# Tuning a minibinder against the 13 kDa ribonucleoprotein-associated protein

The target is the eukaryotic 13 kDa ribonucleoprotein-associated protein, a small RNA-binding protein. The site is a largely helical surface that combines exposed leucines with charged side chains, and the binder is a helical minibinder of 63 residues.

Target sequence: MSAPNPKAFPLADSGLTQQILDVVQQSQNLRQLKKGANEATKTLNRGISEFIIMAADAEPIEILLHLPLLCEDKNVPYVFVPSKTALGRACGVSRPVIAASVTSNDASSIKNQIYGIKDKIETLLI

Starting binder: RSRRYRIYRFLKRQRITPDTVRFFLKNTPDLSKEARKVLRLYLKYLENGGSDEEFFYFIFYPD

Backbone model:
């Protein structure tokens, strides 16, 4: 039995992972999603990120670790899901995605779902 | 809680090494000044074997 990467904290369990991936897919459909570590960084710097999703199976995981640091600096929730392949599919692409950002939109039809996910992630970060 | 504490919690929780702290300081230009100070003091704390009074007061007594 392999241990999860301790640097991929917090790691969403299977139930929360599915909820996160559903919101990511809906965010992509509504153009409220940025894909990739560089694009996610830009959303944090612009102050338009609601939360950040990363893939725990990114190798090397160190290429992502500035994202949790920036999130803590800017008080933005962040979470790891187990699979970059699953994250990629939720993002609407056929390639793996190791990081994504759900972006702010006050008029969004899914804003309550986004805030529900943010609350769950914040509980994990306690 | 405070930005200082959140960053400290991240660094401790993920067992960030001195080399990784140096990498962050060099390669994360968009960090706030306060975040950069947390990183510098944490580096000193780790290099002193986890014993540094300045770091303790900075994290837990921010104002």

Every structure and binding effect described here is a computer prediction, not a measurement. Each variant is compared with the parent sequence, meaning the best design so far. Substitutions are always in the binder, and target residues are labelled as such.

## 1. p.Arg6Tyr

Arg6, in the first helix, hydrogen-bonds to the backbone of target Glu72 and rests against target Glu72 and Asn75. With tyrosine here, the variant performs on a par with the parent sequence in silico and is not kept. Tyr6 only grazes target Glu72, and Arg3 loses its salt bridge to target Asp73. Arginine is apparently replaceable at position 6.

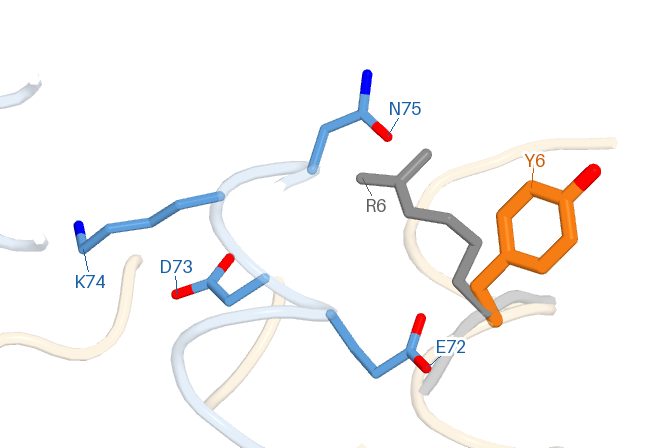
p.Arg6Tyr near target Glu72, Asp73 and Asn75, with the old side chain in gray, the new one in orange and target residues in blue. Dashes in these pictures mark polar contacts in a single prediction; the text goes by what most predictions agree on, which may be fewer bonds.

## 2. p.Arg9Asn

One helical turn along, Arg9 forms a salt bridge with target Glu72 and a hydrogen bond to the backbone of target Leu125. Asparagine makes no appreciable difference in silico, so the parent sequence stays. Asn9 has no lasting contact with the target, but Arg13 gains a hydrogen bond to target Tyr78, which may compensate.

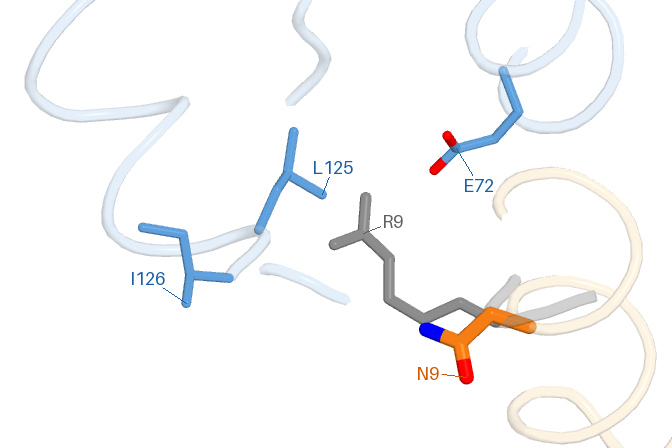
p.Arg9Asn with target Glu72, Leu125 and Ile126.

## 3. p.Phe10Ile

Phe10 lays its ring from the first helix against target Pro68 and Leu69. The isoleucine variant underperforms in silico and is dropped. Ile10 keeps target Pro68 but trades Leu69 for Glu72, and the contacts of Arg6, Ile7 and Arg9 shift or disappear. A smaller, branched side chain probably covers this nonpolar patch less well than a broad ring.

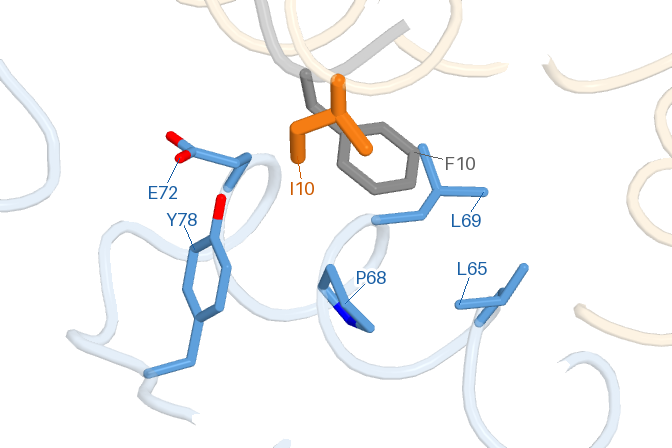
p.Phe10Ile with target Leu65, Pro68, Leu69 and Glu72.

## 4. p.Arg6Glu

This substitution reverses the charge of Arg6, which touches target Glu72 and Asn75. In silico it underperforms, and Arg6 is retained. Glu6 sits close to the like-charged target Glu72, and the Arg9 salt bridge is lost. Since neutral tyrosine is tolerated, repulsion is a likelier cause than the absence of arginine.

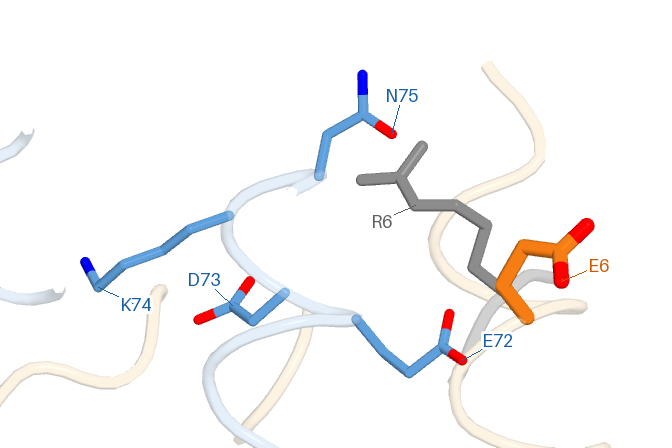
p.Arg6Glu with target Glu72, Asp73 and Asn75.

## 5. p.Ile7Met + p.Gln14His + p.Thr28Ser + p.Ser32Thr

In the first helix, Ile7 touches target Glu72 and Asp73, and Gln14 touches target Lys7. In the loop after the second helix, Thr28 meets target Leu70 and Ser32 hydrogen-bonds to target Asp73. The combination underperforms heavily in silico and is discarded.

Met7 exchanges target Glu72 for Leu69, His14 bonds to the backbone of target Lys7 and Phe9, and Thr32 preserves the bonds to target Asp73. Both Ser28 and Leu31 lose target Leu70. Uncovering that leucine may matter, but no single substitution can be blamed.

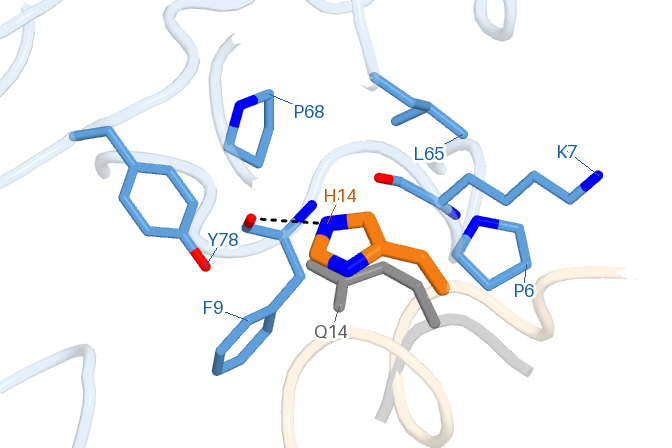
p.Gln14His with target Lys7, Phe9 and Leu65.

## 6. p.Leu31Ile

From the same loop, Leu31 nestles against target Leu69, Leu70 and Asp73. Its isomer matches the parent sequence in silico and is not adopted. Ile31 still covers both target leucines, which may be enough, although it loses target Asp73 and Thr28 slips off target Leu70.

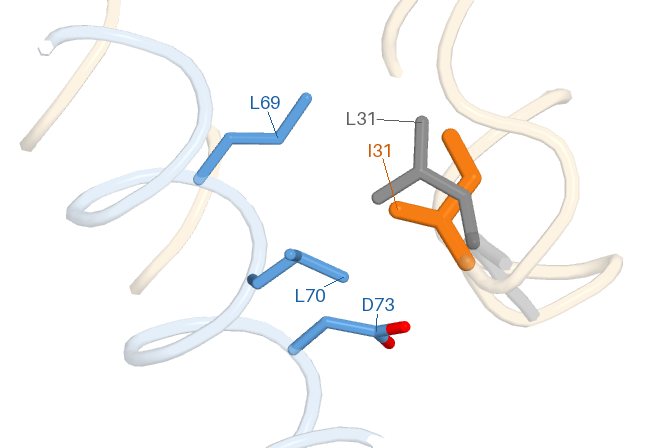
p.Leu31Ile with target Leu69, Leu70 and Asp73.

## 7. p.Arg3Thr + p.Arg6Asn + p.Arg13Phe + p.Ser32Asn

Arg3, early in the first helix, forms a salt bridge and a hydrogen bond with target Asp73, which Ser32 also binds. Arg6 engages target Glu72 and Asn75, and Arg13 leans on target Phe9. This variant underperforms by a wide margin in silico and is set aside. It cannot be placed reliably on the target, so its contacts are unknown. Removing so much positive charge opposite an acidic patch is a plausible cause.

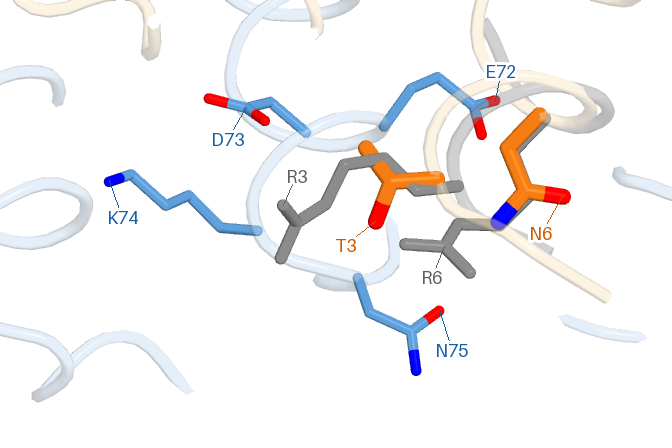
p.Arg6Asn and p.Arg3Thr with target Glu72, Asp73 and Asn75.

## 8. p.Arg6Tyr + p.Ile16Tyr + p.Leu31Pro + p.Leu39Tyr

Arg6 contacts target Glu72 and Asn75, and Leu31 contacts target Leu69, Leu70 and Asp73. Ile16, in a loop, only brushes target Leu65, as Leu39 in the third helix does target Leu69. Together the substitutions severely underperform in silico, and none is kept. The modelled binding arrangement is too uncertain to read. Tyr6 is tolerated alone, so suspicion falls on proline constraining the loop or the other tyrosines crowding the fold.

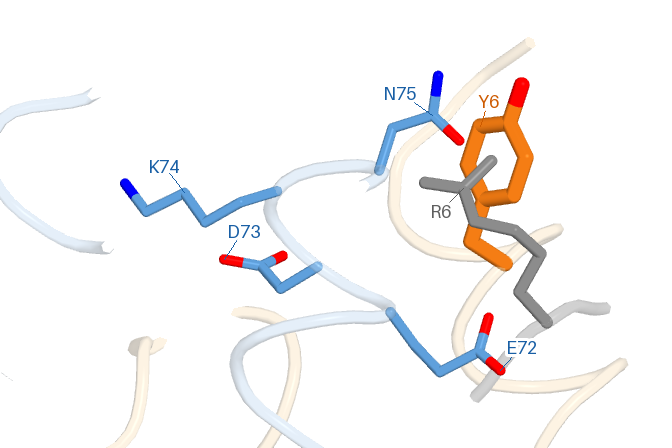
p.Arg6Tyr with target Glu72, Asp73 and Asn75.

## 9. p.Arg3Glu

Here an acid replaces Arg3, the salt-bridge partner of target Asp73. The variant greatly underperforms in silico and is rejected. Glu3 puts a negative charge beside that aspartate, probably turning attraction into repulsion. A new contact between Ile7 and target Leu69 does not make up for it.

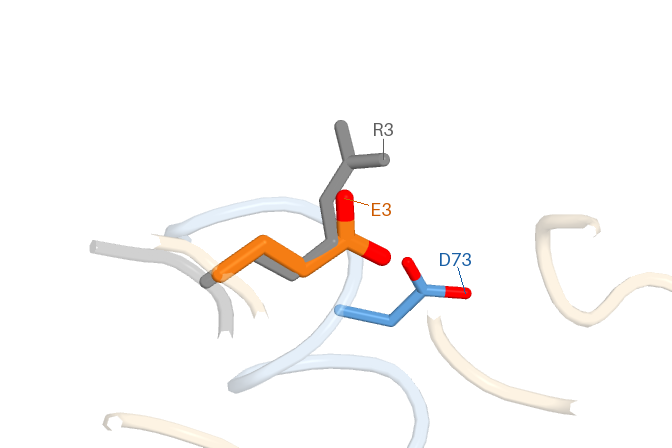
p.Arg3Glu with target Asp73.

## 10. p.Asp30Glu

Loop residue Asp30 touches target Asn45 and hydrogen-bonds to it. Lengthened by one methylene group, it gives a variant that outperforms in silico and becomes the parent sequence. Glu30 gives up that hydrogen bond but lies against target Thr41 and Asn45, while its backbone bonds to target Lys74. With charge unchanged, the gain probably reflects a better fit of the loop.

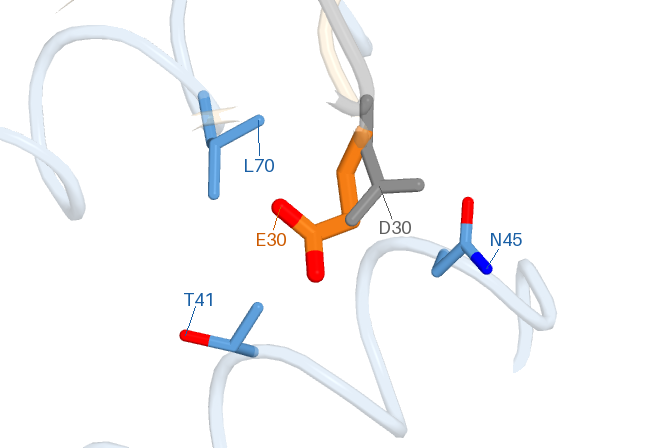
p.Asp30Glu with target Thr41, Asn45 and Leu70.

## 11. p.Arg3Tyr

Arg3 still pairs with target Asp73 in the new parent sequence. Tyrosine in its place underperforms sharply in silico and is not carried forward. The ring touches target Asp73 but forms neither the salt bridge nor the hydrogen bond. Unlike position 6, position 3 seems to need more than the absence of an acid, most likely a positive, hydrogen-bonding side chain.

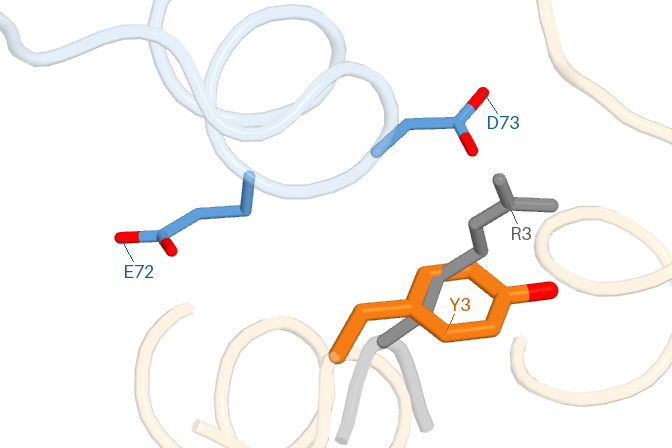
p.Arg3Tyr with target Glu72 and Asp73.

## 12. p.Arg3Leu + p.Gln14Glu + p.Phe24Arg + p.Leu31Tyr

Arg3 binds target Asp73, and Gln14 now hydrogen-bonds to the backbone of target Lys7. Phe24, in the second helix, covers target Leu65, His66 and Leu69, while Leu31 meets target Leu69, Leu70 and Asp73. In silico the set underperforms drastically, leaving the parent sequence in place.

Leu3 and Glu14 hardly reach their partners, and Arg24 loses target Leu69. Tyr31 keeps both target leucines and bonds to the backbone of target His66. Losing Arg3 could be enough to explain the result, though a charge on the nonpolar patch may also cost.

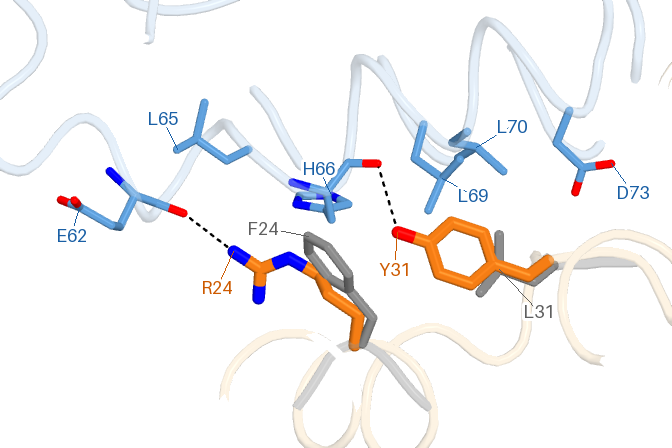
p.Leu31Tyr and p.Phe24Arg with target Leu65, His66, Leu69 and Leu70.

## 13. p.Arg3Lys + p.Arg6Glu + p.Glu30Tyr + p.Leu31Met

In this parent sequence, Arg3 and Arg6 form salt bridges with target Asp73 and Glu72, respectively. Glu30 contacts target Thr41, Asn45 and Lys74, and Leu31 contacts target Leu69, Leu70 and Asp73. The variant underperforms in silico and goes no further.

Lys3 preserves the salt bridge, and Tyr30 keeps the contacts of Glu30. Met31, however, holds only target Leu69, and Glu6 again faces target Glu72. That repulsion is a reasonable suspect, given variant 4.

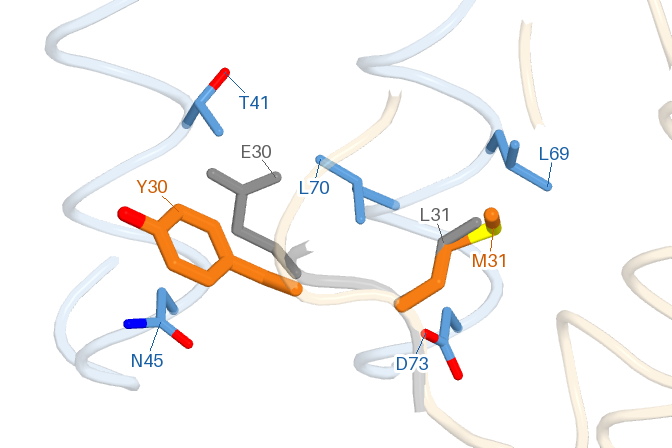
p.Glu30Tyr and p.Leu31Met with target Thr41, Asn45, Leu69 and Leu70.

## 14. p.Pro29Lys

Pro29 lies in the loop before Glu30 and makes no persistent contact with the target. Lysine neither outperforms nor underperforms in silico, so proline stays. Lys29 is likewise out of contact, which may explain the tolerance, although Glu30 now touches target Leu70.

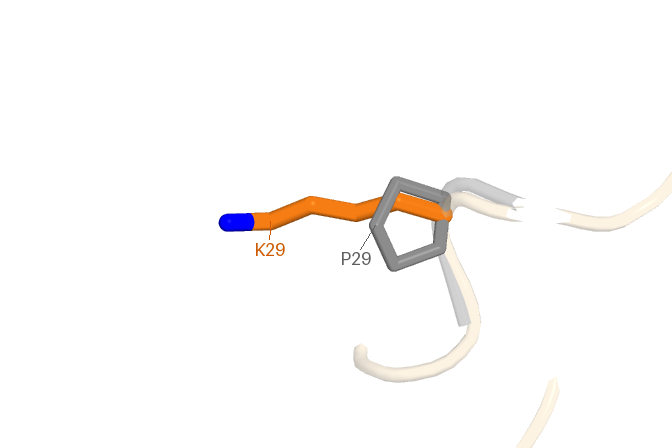
p.Pro29Lys, with no target residue near enough to draw.

## 15. p.Ile7Val + p.Gln14Ala + p.Pro29Lys + p.Glu30Gly

Ile7 rests against target Glu72 and Asp73, and Gln14 bonds to target Lys7. Pro29 has no partner, while Glu30 contacts target Thr41, Asn45 and Lys74. This combination outperforms in silico and takes over as the parent sequence.

Val7 keeps the contacts of Ile7. The backbones of Ala14 and Arg15 hydrogen-bond to target Lys7, that of Lys29 to target Asn45, and that of Gly30 to target Lys74. Phe10 also reaches target Leu65, and Arg6 bonds to the backbone of target Asp73. Smaller side chains and a more flexible loop may let the binder settle closer. Lys29 alone makes no difference, and the other substitutions are not isolated, so the credit belongs to the set.

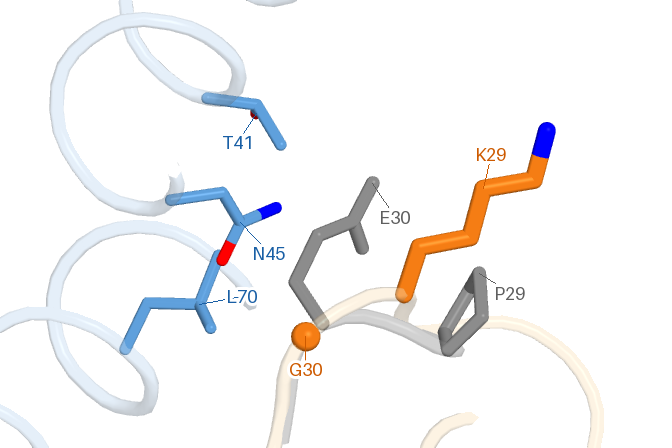
p.Glu30Gly and p.Pro29Lys with target Thr41, Asn45 and Leu70.

## 16. p.Arg6Ala + p.Ala14Leu + p.Phe24Asn + p.Lys29Met

Arg6 engages target Glu72, Asp73 and Asn75, and Phe24 covers target Leu65, His66 and Leu69. Ala14 and Lys29 bond through their backbones to target Lys7 and Asn45, respectively. The variant underperforms dramatically in silico and is abandoned. No dependable model of the complex emerges. Replacing the Phe24 ring with a small polar group could strip away nonpolar contact, but the other substitutions may contribute.

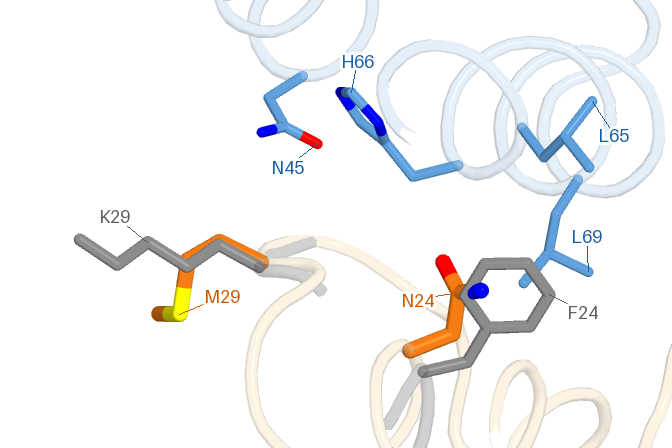
p.Phe24Asn and p.Lys29Met with target Asn45, Leu65, His66 and Leu69.

## 17. p.Lys37Arg

Lys37, in the third helix, has no stable partner on the target. Arginine leaves performance essentially unchanged in silico, and lysine is retained. Arg37 keeps the charge and also stays off the interface, so little effect is expected.

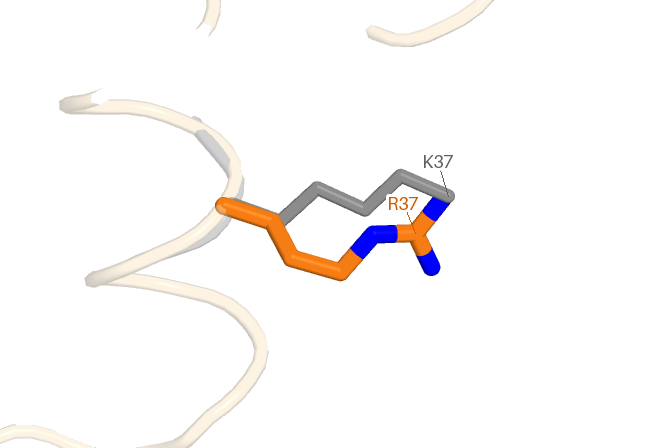
p.Lys37Arg, with no target residue within drawing range.

## The resulting design

Variant 15 is the best overall. Relative to the starting binder it carries p.Ile7Val + p.Gln14Ala + p.Pro29Lys + p.Asp30Gly, with Glu30 having served as an intermediate. It outperforms the start in silico, and its interface is predicted with confidence.

Final binder: RSRRYRVYRFLKRARITPDTVRFFLKNTKGLSKEARKVLRLYLKYLENGGSDEEFFYFIFYPD

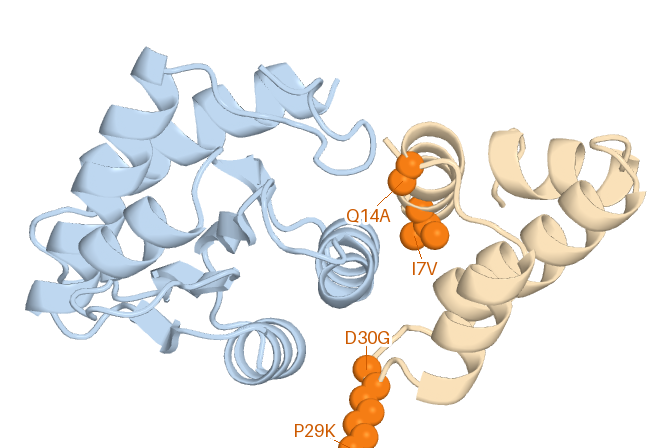
The final complex, with the target in pale blue, the binder in pale orange and side chains that differ from the start as orange spheres.

## What this target wants from a binder

The predictions favor positive charge facing the acidic target residues Glu72 and Asp73. Arginine at binder position 3 has the strongest support, while lysine there appears only in a combination. Positions 6 and 9 are more forgiving, accepting tyrosine and asparagine, respectively. Ser32 adds hydrogen bonds to target Asp73.

Over target Leu65, Pro68, Leu69 and Leu70, the predictions favor nonpolar cover: phenylalanine at position 10, leucine or isoleucine at 31, and probably phenylalanine at 24, which is only ever changed alongside other positions. Around that core, they favor small residues at 7, 14 and 30 together with Lys29, a set that supports backbone hydrogen bonds to target Lys7, Asn45 and Lys74.

The predictions argue against acids at positions 3 and 6, tyrosine at 3 and isoleucine at 10. More tentatively, they also disfavor polar or charged residues at 24 and proline at 31.